# Substitutions in a nanobody modelled against YoeB

The target was the bacterial putative mRNA interferase YoeB.

Target sequence: MAYHLDFTDQAKEDISKHQKAGTKTVLKKMLSFFEEIIEHPYTGTGKPEPLKHNLSGLWSRRISKEHRLIYEVRDNIVYILSAYGHYL

Starting nanobody, numbered sequentially along the chain: QLQLVESGGGLVQAGGSMRLSCAASGFSDILVMGWHRQAPGKQRELVAKIFDEIEIYDDSVKGRFTISRDNTKNTVYLQMNSLKVEDTAVYYCAALAFRGTILTLYWGQGTQVTVSS

All structures and binding outcomes here were computed predictions, with no experiment behind them.

## Trial 1: F51Y

Against the target, the F51Y variant was predicted to perform worse than the starting design, which remained the incumbent. In CDR2, either ring lay against target helix residues L27 and L31, but the neighbouring binder residue D52 lost its hydrogen bond and packing with target Q19. The added hydroxyl may have disturbed this polar contact without replacing it.

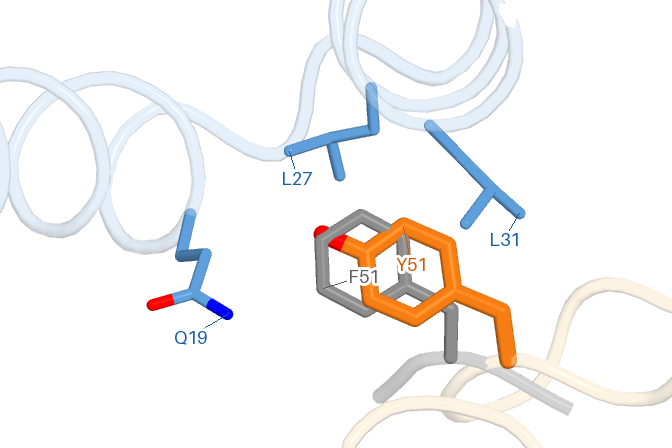
F51Y beside target Q19, L27 and L31, with the old side chain gray, the new one orange and target residues blue. Dashes in these pictures mark polar contacts in a single prediction; the text goes by what most predictions agree on, which may be fewer bonds.

## Trial 2: F51Y, D52G, I54L, T104S

For F51Y, D52G, I54L and T104S together, the predicted binding verdict was neutral, and none was retained. Glycine gave up the contacts of binder D52 with target Q19, while Y51 now reached that residue. Binder L54 kept the isoleucine's partners, and S104 in CDR3 grazed target H4. Gains and losses may have cancelled.

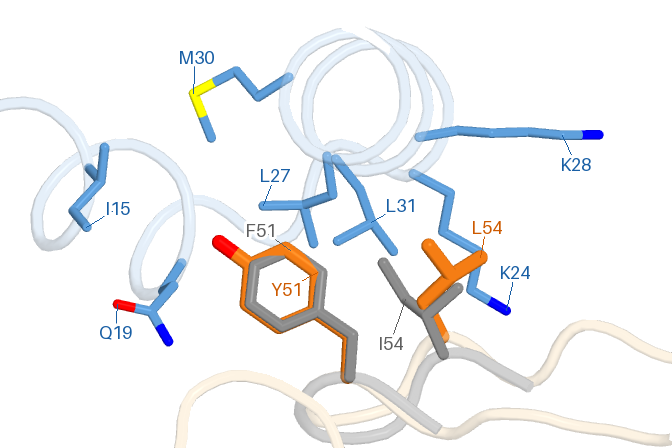
F51Y and I54L near target Q19, K24, L27, K28 and L31.

## Trial 3: I54L

With I54L alone, the binder was predicted to be tighter, and it became the incumbent. Both isomers rested against target K24, L27 and K28, so the contacts did not explain the gain. Leucine branches farther from the backbone and perhaps fitted better among the target's leucine and the aliphatic stems of its lysines.

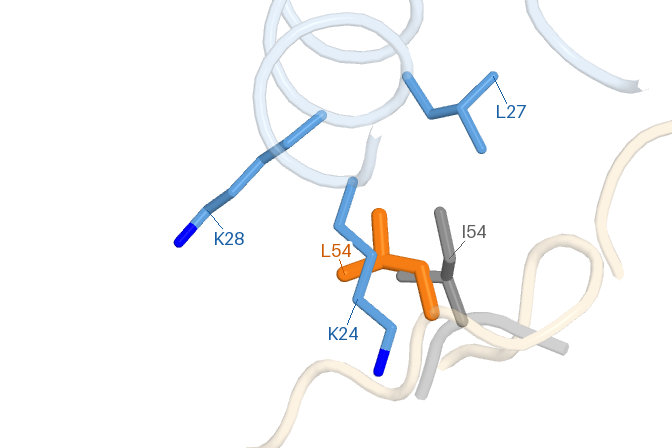
I54L beside target K24, L27 and K28.

## Trial 4: K49N, F51Y, I102Y, T104S

According to the structural model, combining K49N, F51Y, I102Y and T104S increased binding, and all were carried forward. In CDR3, I102 had met only target D6, whereas Y102 covered target strand residues H4, D6 and I77, as a broad ring can. Binder S104 gained a hydrogen bond to target H4. In CDR2, N49 replaced the salt bridge to target E35 with a hydrogen bond, and Y51 took over from D52 in bonding to target Q19.

The pose also shifted, bringing binder L105 onto target I38 and E39 and parting binder F98 and G100 from target K12. No single substitution could be credited.

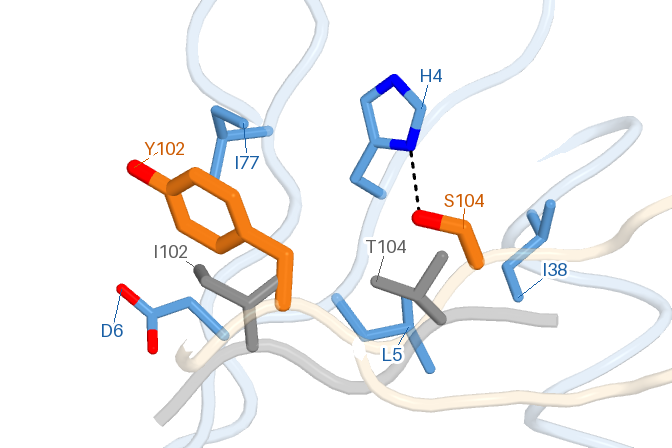
I102Y and T104S near target H4, L5, D6, I38 and I77.

## Trial 5: L103M

In the prediction, the L103M variant looked like a worse binder than the incumbent and was set aside. Like leucine, methionine at this CDR3 position formed a backbone hydrogen bond with target L5 and nestled against target L5, F7 and F34. Elsewhere, binder L96 settled against target E35, and binder K62 approached target K28. Repulsion between those lysines, or methionine's flexibility, may have contributed, but the local contacts offered no explanation.

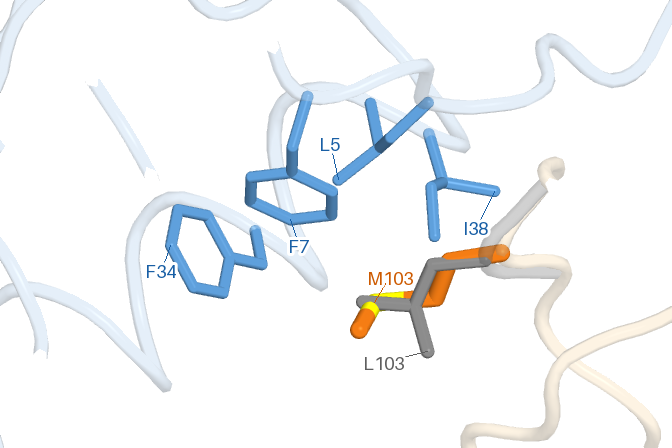
L103M among target L5, F7, F34 and I38.

## Trial 6: S28F, N49K, E53D, Y102I

The variant with S28F, N49K, E53D and Y102I behaved in the model as a severely compromised binder and was discarded. Binder I102 kept target D6 but lost H4 and I77, while K49 recovered its salt bridge to target E35. Binder F28 had no stable partner, and D53 only brushed target K24. The reduced coverage of the strands was a plausible cause, though not an isolated one.

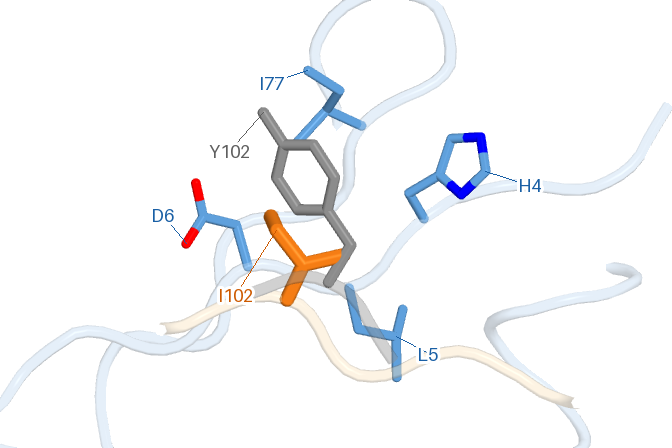
Y102I beside target H4, L5, D6 and I77.

## Trial 7: N49K, I56V, R99S, Y102T

Against the target, the variant with N49K, I56V, R99S and Y102T was predicted to perform far worse than the incumbent, which stood. It could not be placed reliably, so its contacts were unknown. Previously, binder I56 had lain against target K28 and L31, Y102 had covered the strands, N49 had bonded to target E35, and R99 had been free. Shrinking side chains in both loops may have removed too much packing.

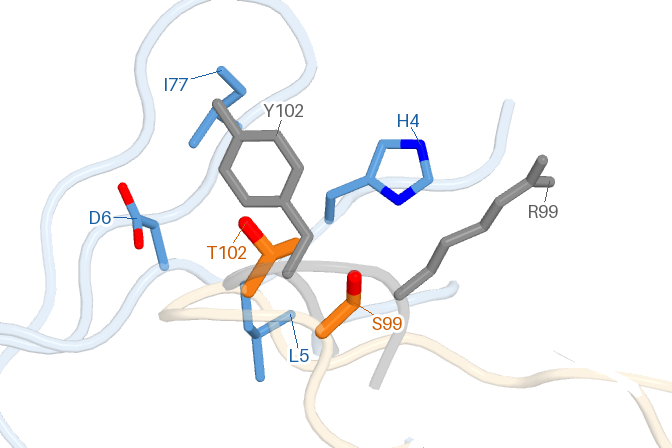
Y102T and R99S, with target H4, L5, D6 and I77.

## Trial 8: N49K, L54I, I56V, Y102I

For N49K, L54I, I56V and Y102I, the computed verdict was strongly unfavorable, and the incumbent stayed. Binder I102 again reached only target D6, the shorter V56 lost target L31, and I54 kept the leucine's partners. Binder K49 paired with target E35, and CDR3 regained target K12, but these restored contacts apparently could not compensate.

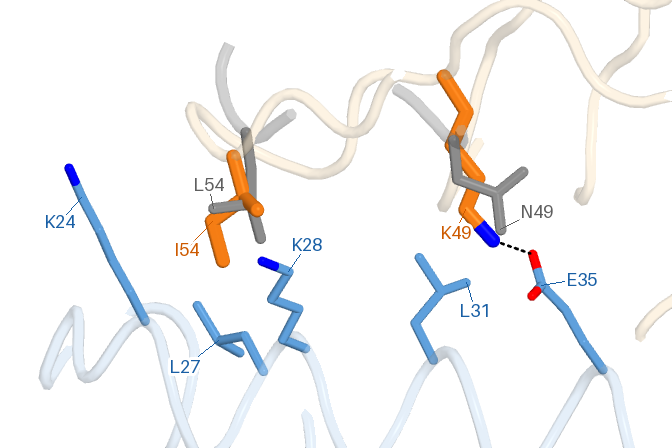
L54I and N49K along target K24, L27, K28, L31 and E35.

## Trial 9: S28H, L96E

With S28H and L96E, the binder was predicted to be much looser and was dropped. No dependable binding geometry emerged. In the incumbent, S28 in CDR1 had no lasting contact, while L96 in CDR3 skirted target F34, E35 and I38. A carboxylate there would face both hydrophobic groups and a like charge, making L96E the likelier cause.

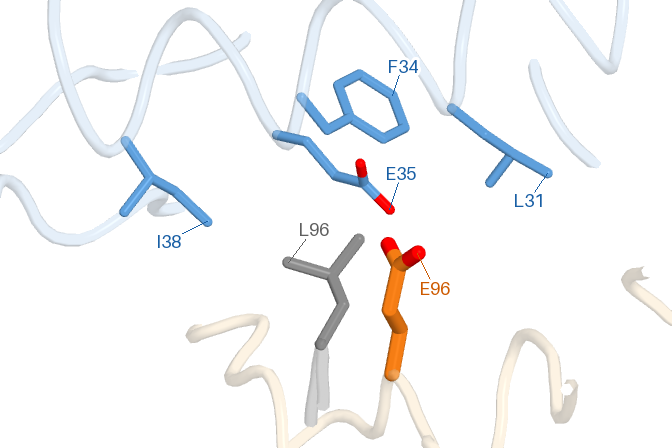
L96E near target L31, F34, E35 and I38.

## Trial 10: S28P, Y102I

According to the structural model, S28P with Y102I sharply decreased binding, and neither was kept. Binder I102 held target H4 and D6 but missed I77. Binder L54 also lost target K28, and L105 lost target E39. Binder P28 stayed off the interface, which again pointed to the missing tyrosine, although proline could have altered CDR1.

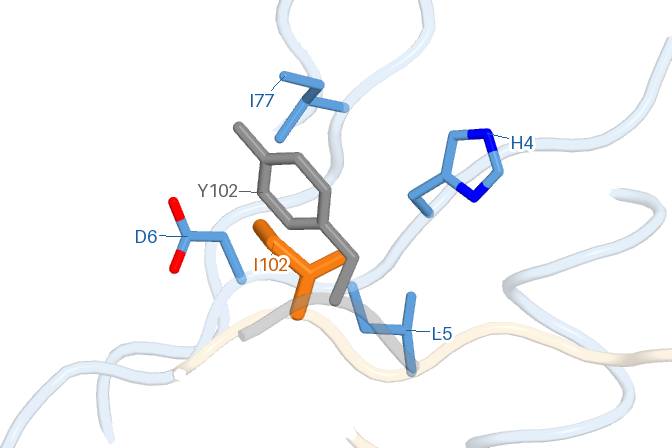
Y102I with target H4, L5, D6 and I77.

## Trial 11: L54K, F98E

The variant with L54K and F98E looked like a far worse binder in the prediction and was not retained. Its position on the target was uncertain. Binder L54 had sat among target K24, L27 and K28, where another lysine would probably be repelled. Binder F98 had rested on target F7, an aromatic pairing that glutamate cannot reproduce. Either change could have been responsible.

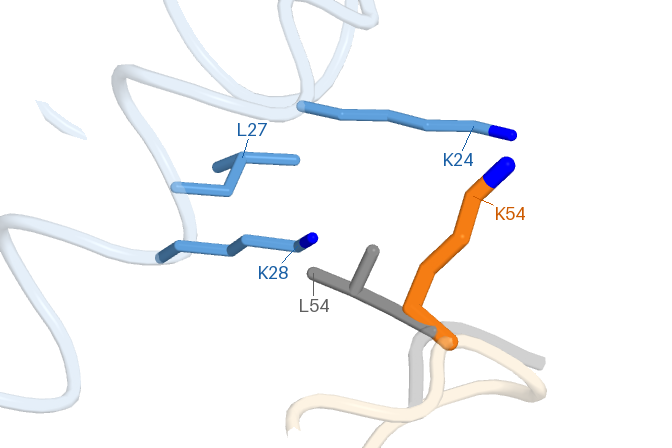
L54K near target K24, L27 and K28, with the variant superimposed on the earlier design's pose.

## Trial 12: I56Y, L96Y, T101K, L103Y

The variant with I56Y, L96Y, T101K and L103Y behaved computationally as a greatly weakened binder, leaving the incumbent in place. Without a trustworthy complex, only the old contacts offered clues. Binder L103 had fitted against target L5, F7 and F34, where tyrosine might be too large or polar. Binder I56 and L96 had adjoined the target's helical face, and T101 had skimmed target L5 and D6, so crowding was possible at several sites.

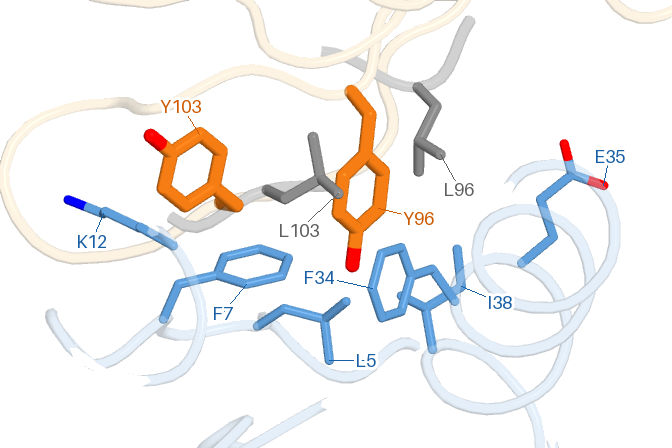
L103Y and L96Y, with target L5, F7, F34, E35 and I38.

## Trial 13: I56Q

Against the target, the I56Q variant was predicted to perform on par with the incumbent and was not adopted. The CDR2 residue exchanged its packing against target K28 and L31 for a hydrogen bond to target S32. This suggested that a suitably placed polar group could stand in for a hydrophobic contact here.

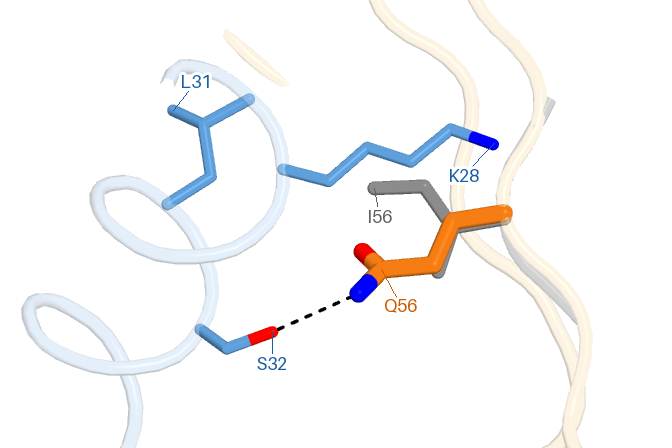
I56Q beside target K28, L31 and S32.

## Trial 14: D29S, N49K, D52K, Y102I

For D29S, N49K, D52K and Y102I, the predicted verdict was highly unfavorable, and the incumbent held. Binder positions 29 and 52 had no persistent partners before or after. Binder K49 formed its salt bridge to target E35, and T101 gained a hydrogen bond to target D6, yet I102 lost target I77. The polar gains seemed insufficient to replace the ring, although the more positive overall charge may also have mattered.

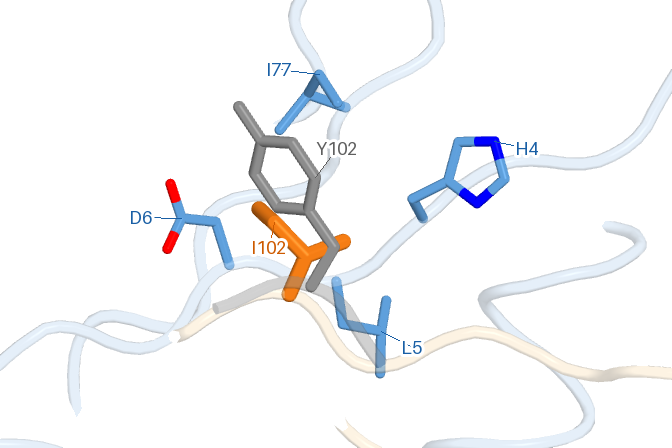
Y102I next to target H4, L5, D6 and I77.

## Trial 15: D29S, L31F, N49K, Y102I

With D29S, L31F, N49K and Y102I, binding was expected to be much looser, and the set was rejected. In CDR1, S29 remained free, while F31 engaged target L31 and F34 where leucine had made only glancing contact. Binder K49 paired with target E35, but I102 lost target H4 and I77, and L105 lost target E39. Those losses could have masked any benefit elsewhere.

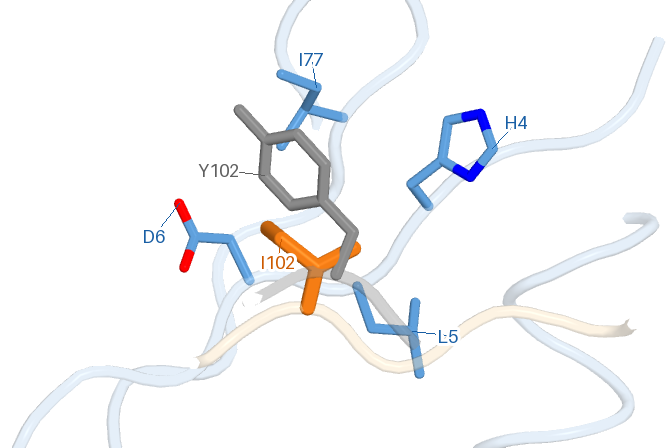
Y102I alongside target H4, L5, D6 and I77.

## Trial 16: L54I, Y102I

According to the structural model, L54I with Y102I greatly decreased binding, so the incumbent was kept. Binder I54 lost target K28, and I102 retained only target D6. The hydrogen bonds from binder N49 to target E35 and from S104 to target H4 also disappeared. Since N49 and S104 were unchanged, their bonds may have depended on how the hydrophobic and aromatic residues seated the loops.

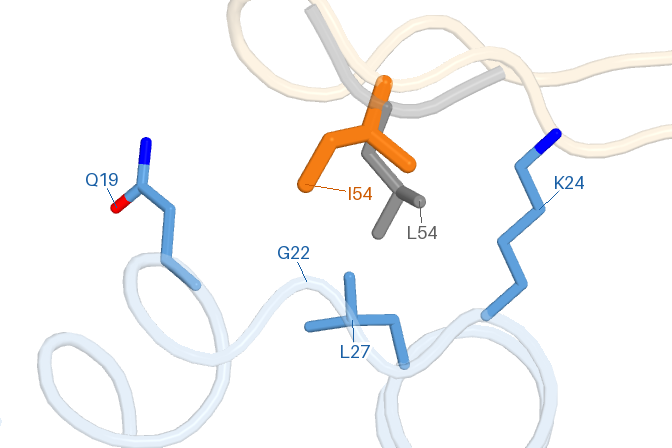
L54I near target Q19, G22, K24 and L27, with the old binder superimposed on the new pose.

## Trial 17: L31F, L103M

In the prediction, the variant with L31F and L103M looked like a better binder and became the incumbent. Binder L31 had only grazed target L31, whereas F31 pressed against both that residue and target F34. Binder M103 kept the backbone bond and its packing with target L5 and F7 but relinquished F34. Binder N49 and Y51 lost their hydrogen bonds and L54 left target K24, while Y51 gained packing against target Q19 and L27.

Because L103M alone had been unfavorable in the same background, the gain was attributable to L31F, whose ring probably filled space along the helix. Whether methionine helped once that ring was present remained untested.

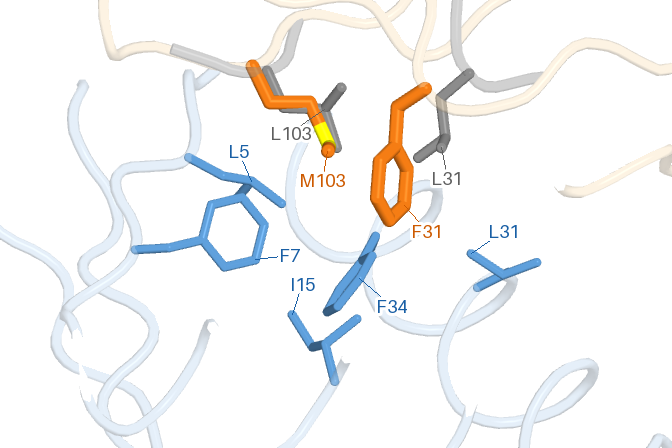
L103M and L31F among target L5, F7, I15, L31 and F34.

## Trial 18: I56W, Y102A

The variant with I56W and Y102A behaved in the model as a badly compromised binder and was discarded. No reliable arrangement of the complex was found. Alanine removed the ring that had covered target H4, D6 and I77, while tryptophan may have crowded target L27 and K28, where binder I56 had rested. The effects could not be separated.

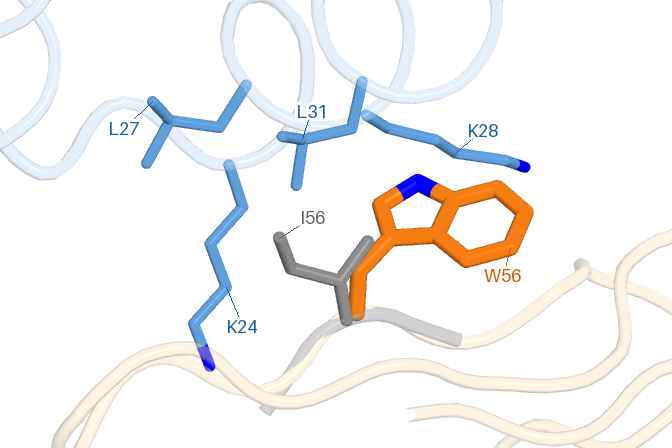
I56W near target K24, L27, K28 and L31, with the variant superimposed on the earlier design's pose.

## The final design and what the predictions favored

The best design came from trial 17. It carried L31F, K49N, F51Y, I54L, I102Y, L103M and T104S, and was predicted to bind far better than the starting nanobody, with a confidently modelled interface.

Final sequence: QLQLVESGGGLVQAGGSMRLSCAASGFSDIFVMGWHRQAPGKQRELVANIYDELEIYDDSVKGRFTISRDNTKNTVYLQMNSLKVEDTAVYYCAALAFRGTYMSLYWGQGTQVTVSS

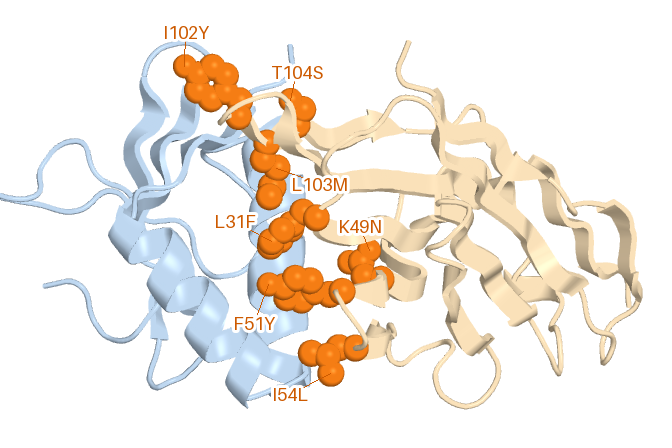
The final complex, with the target pale blue, the binder pale orange and side chains that differ from the start as orange spheres.

On the target's strands, the predictions favored tyrosine at binder position 102, spanning target H4, D6 and I77. Every variant that gave it up fared far worse, although each carried other substitutions. Beside it, they favored an aliphatic residue at 103 with its backbone bonded to target L5, serine at 104 bonded to target H4, phenylalanine at 98 against target F7, and leucine at 105 against target I38 and E39.

On the helical face, the predictions favored phenylalanine at binder position 31 and leucine over isoleucine at 54, although L54 was not among the final design's firm contacts. Tyrosine at 51 and methionine at 103 were accepted only in combination with other changes, and position 56 tolerated isoleucine or glutamine. Salt bridges from binder R44 to target E39 and from D58 to target K28 supplemented the packing.

The predictions argued against combinations that put charge at binder positions 54, 96 or 98, or bulky aromatics at 56, 96 and 103. Restoring the salt bridge from binder K49 never rescued a design lacking Y102. Overall, they favored well-fitted rings on both the strands and the helical face over any single polar contact.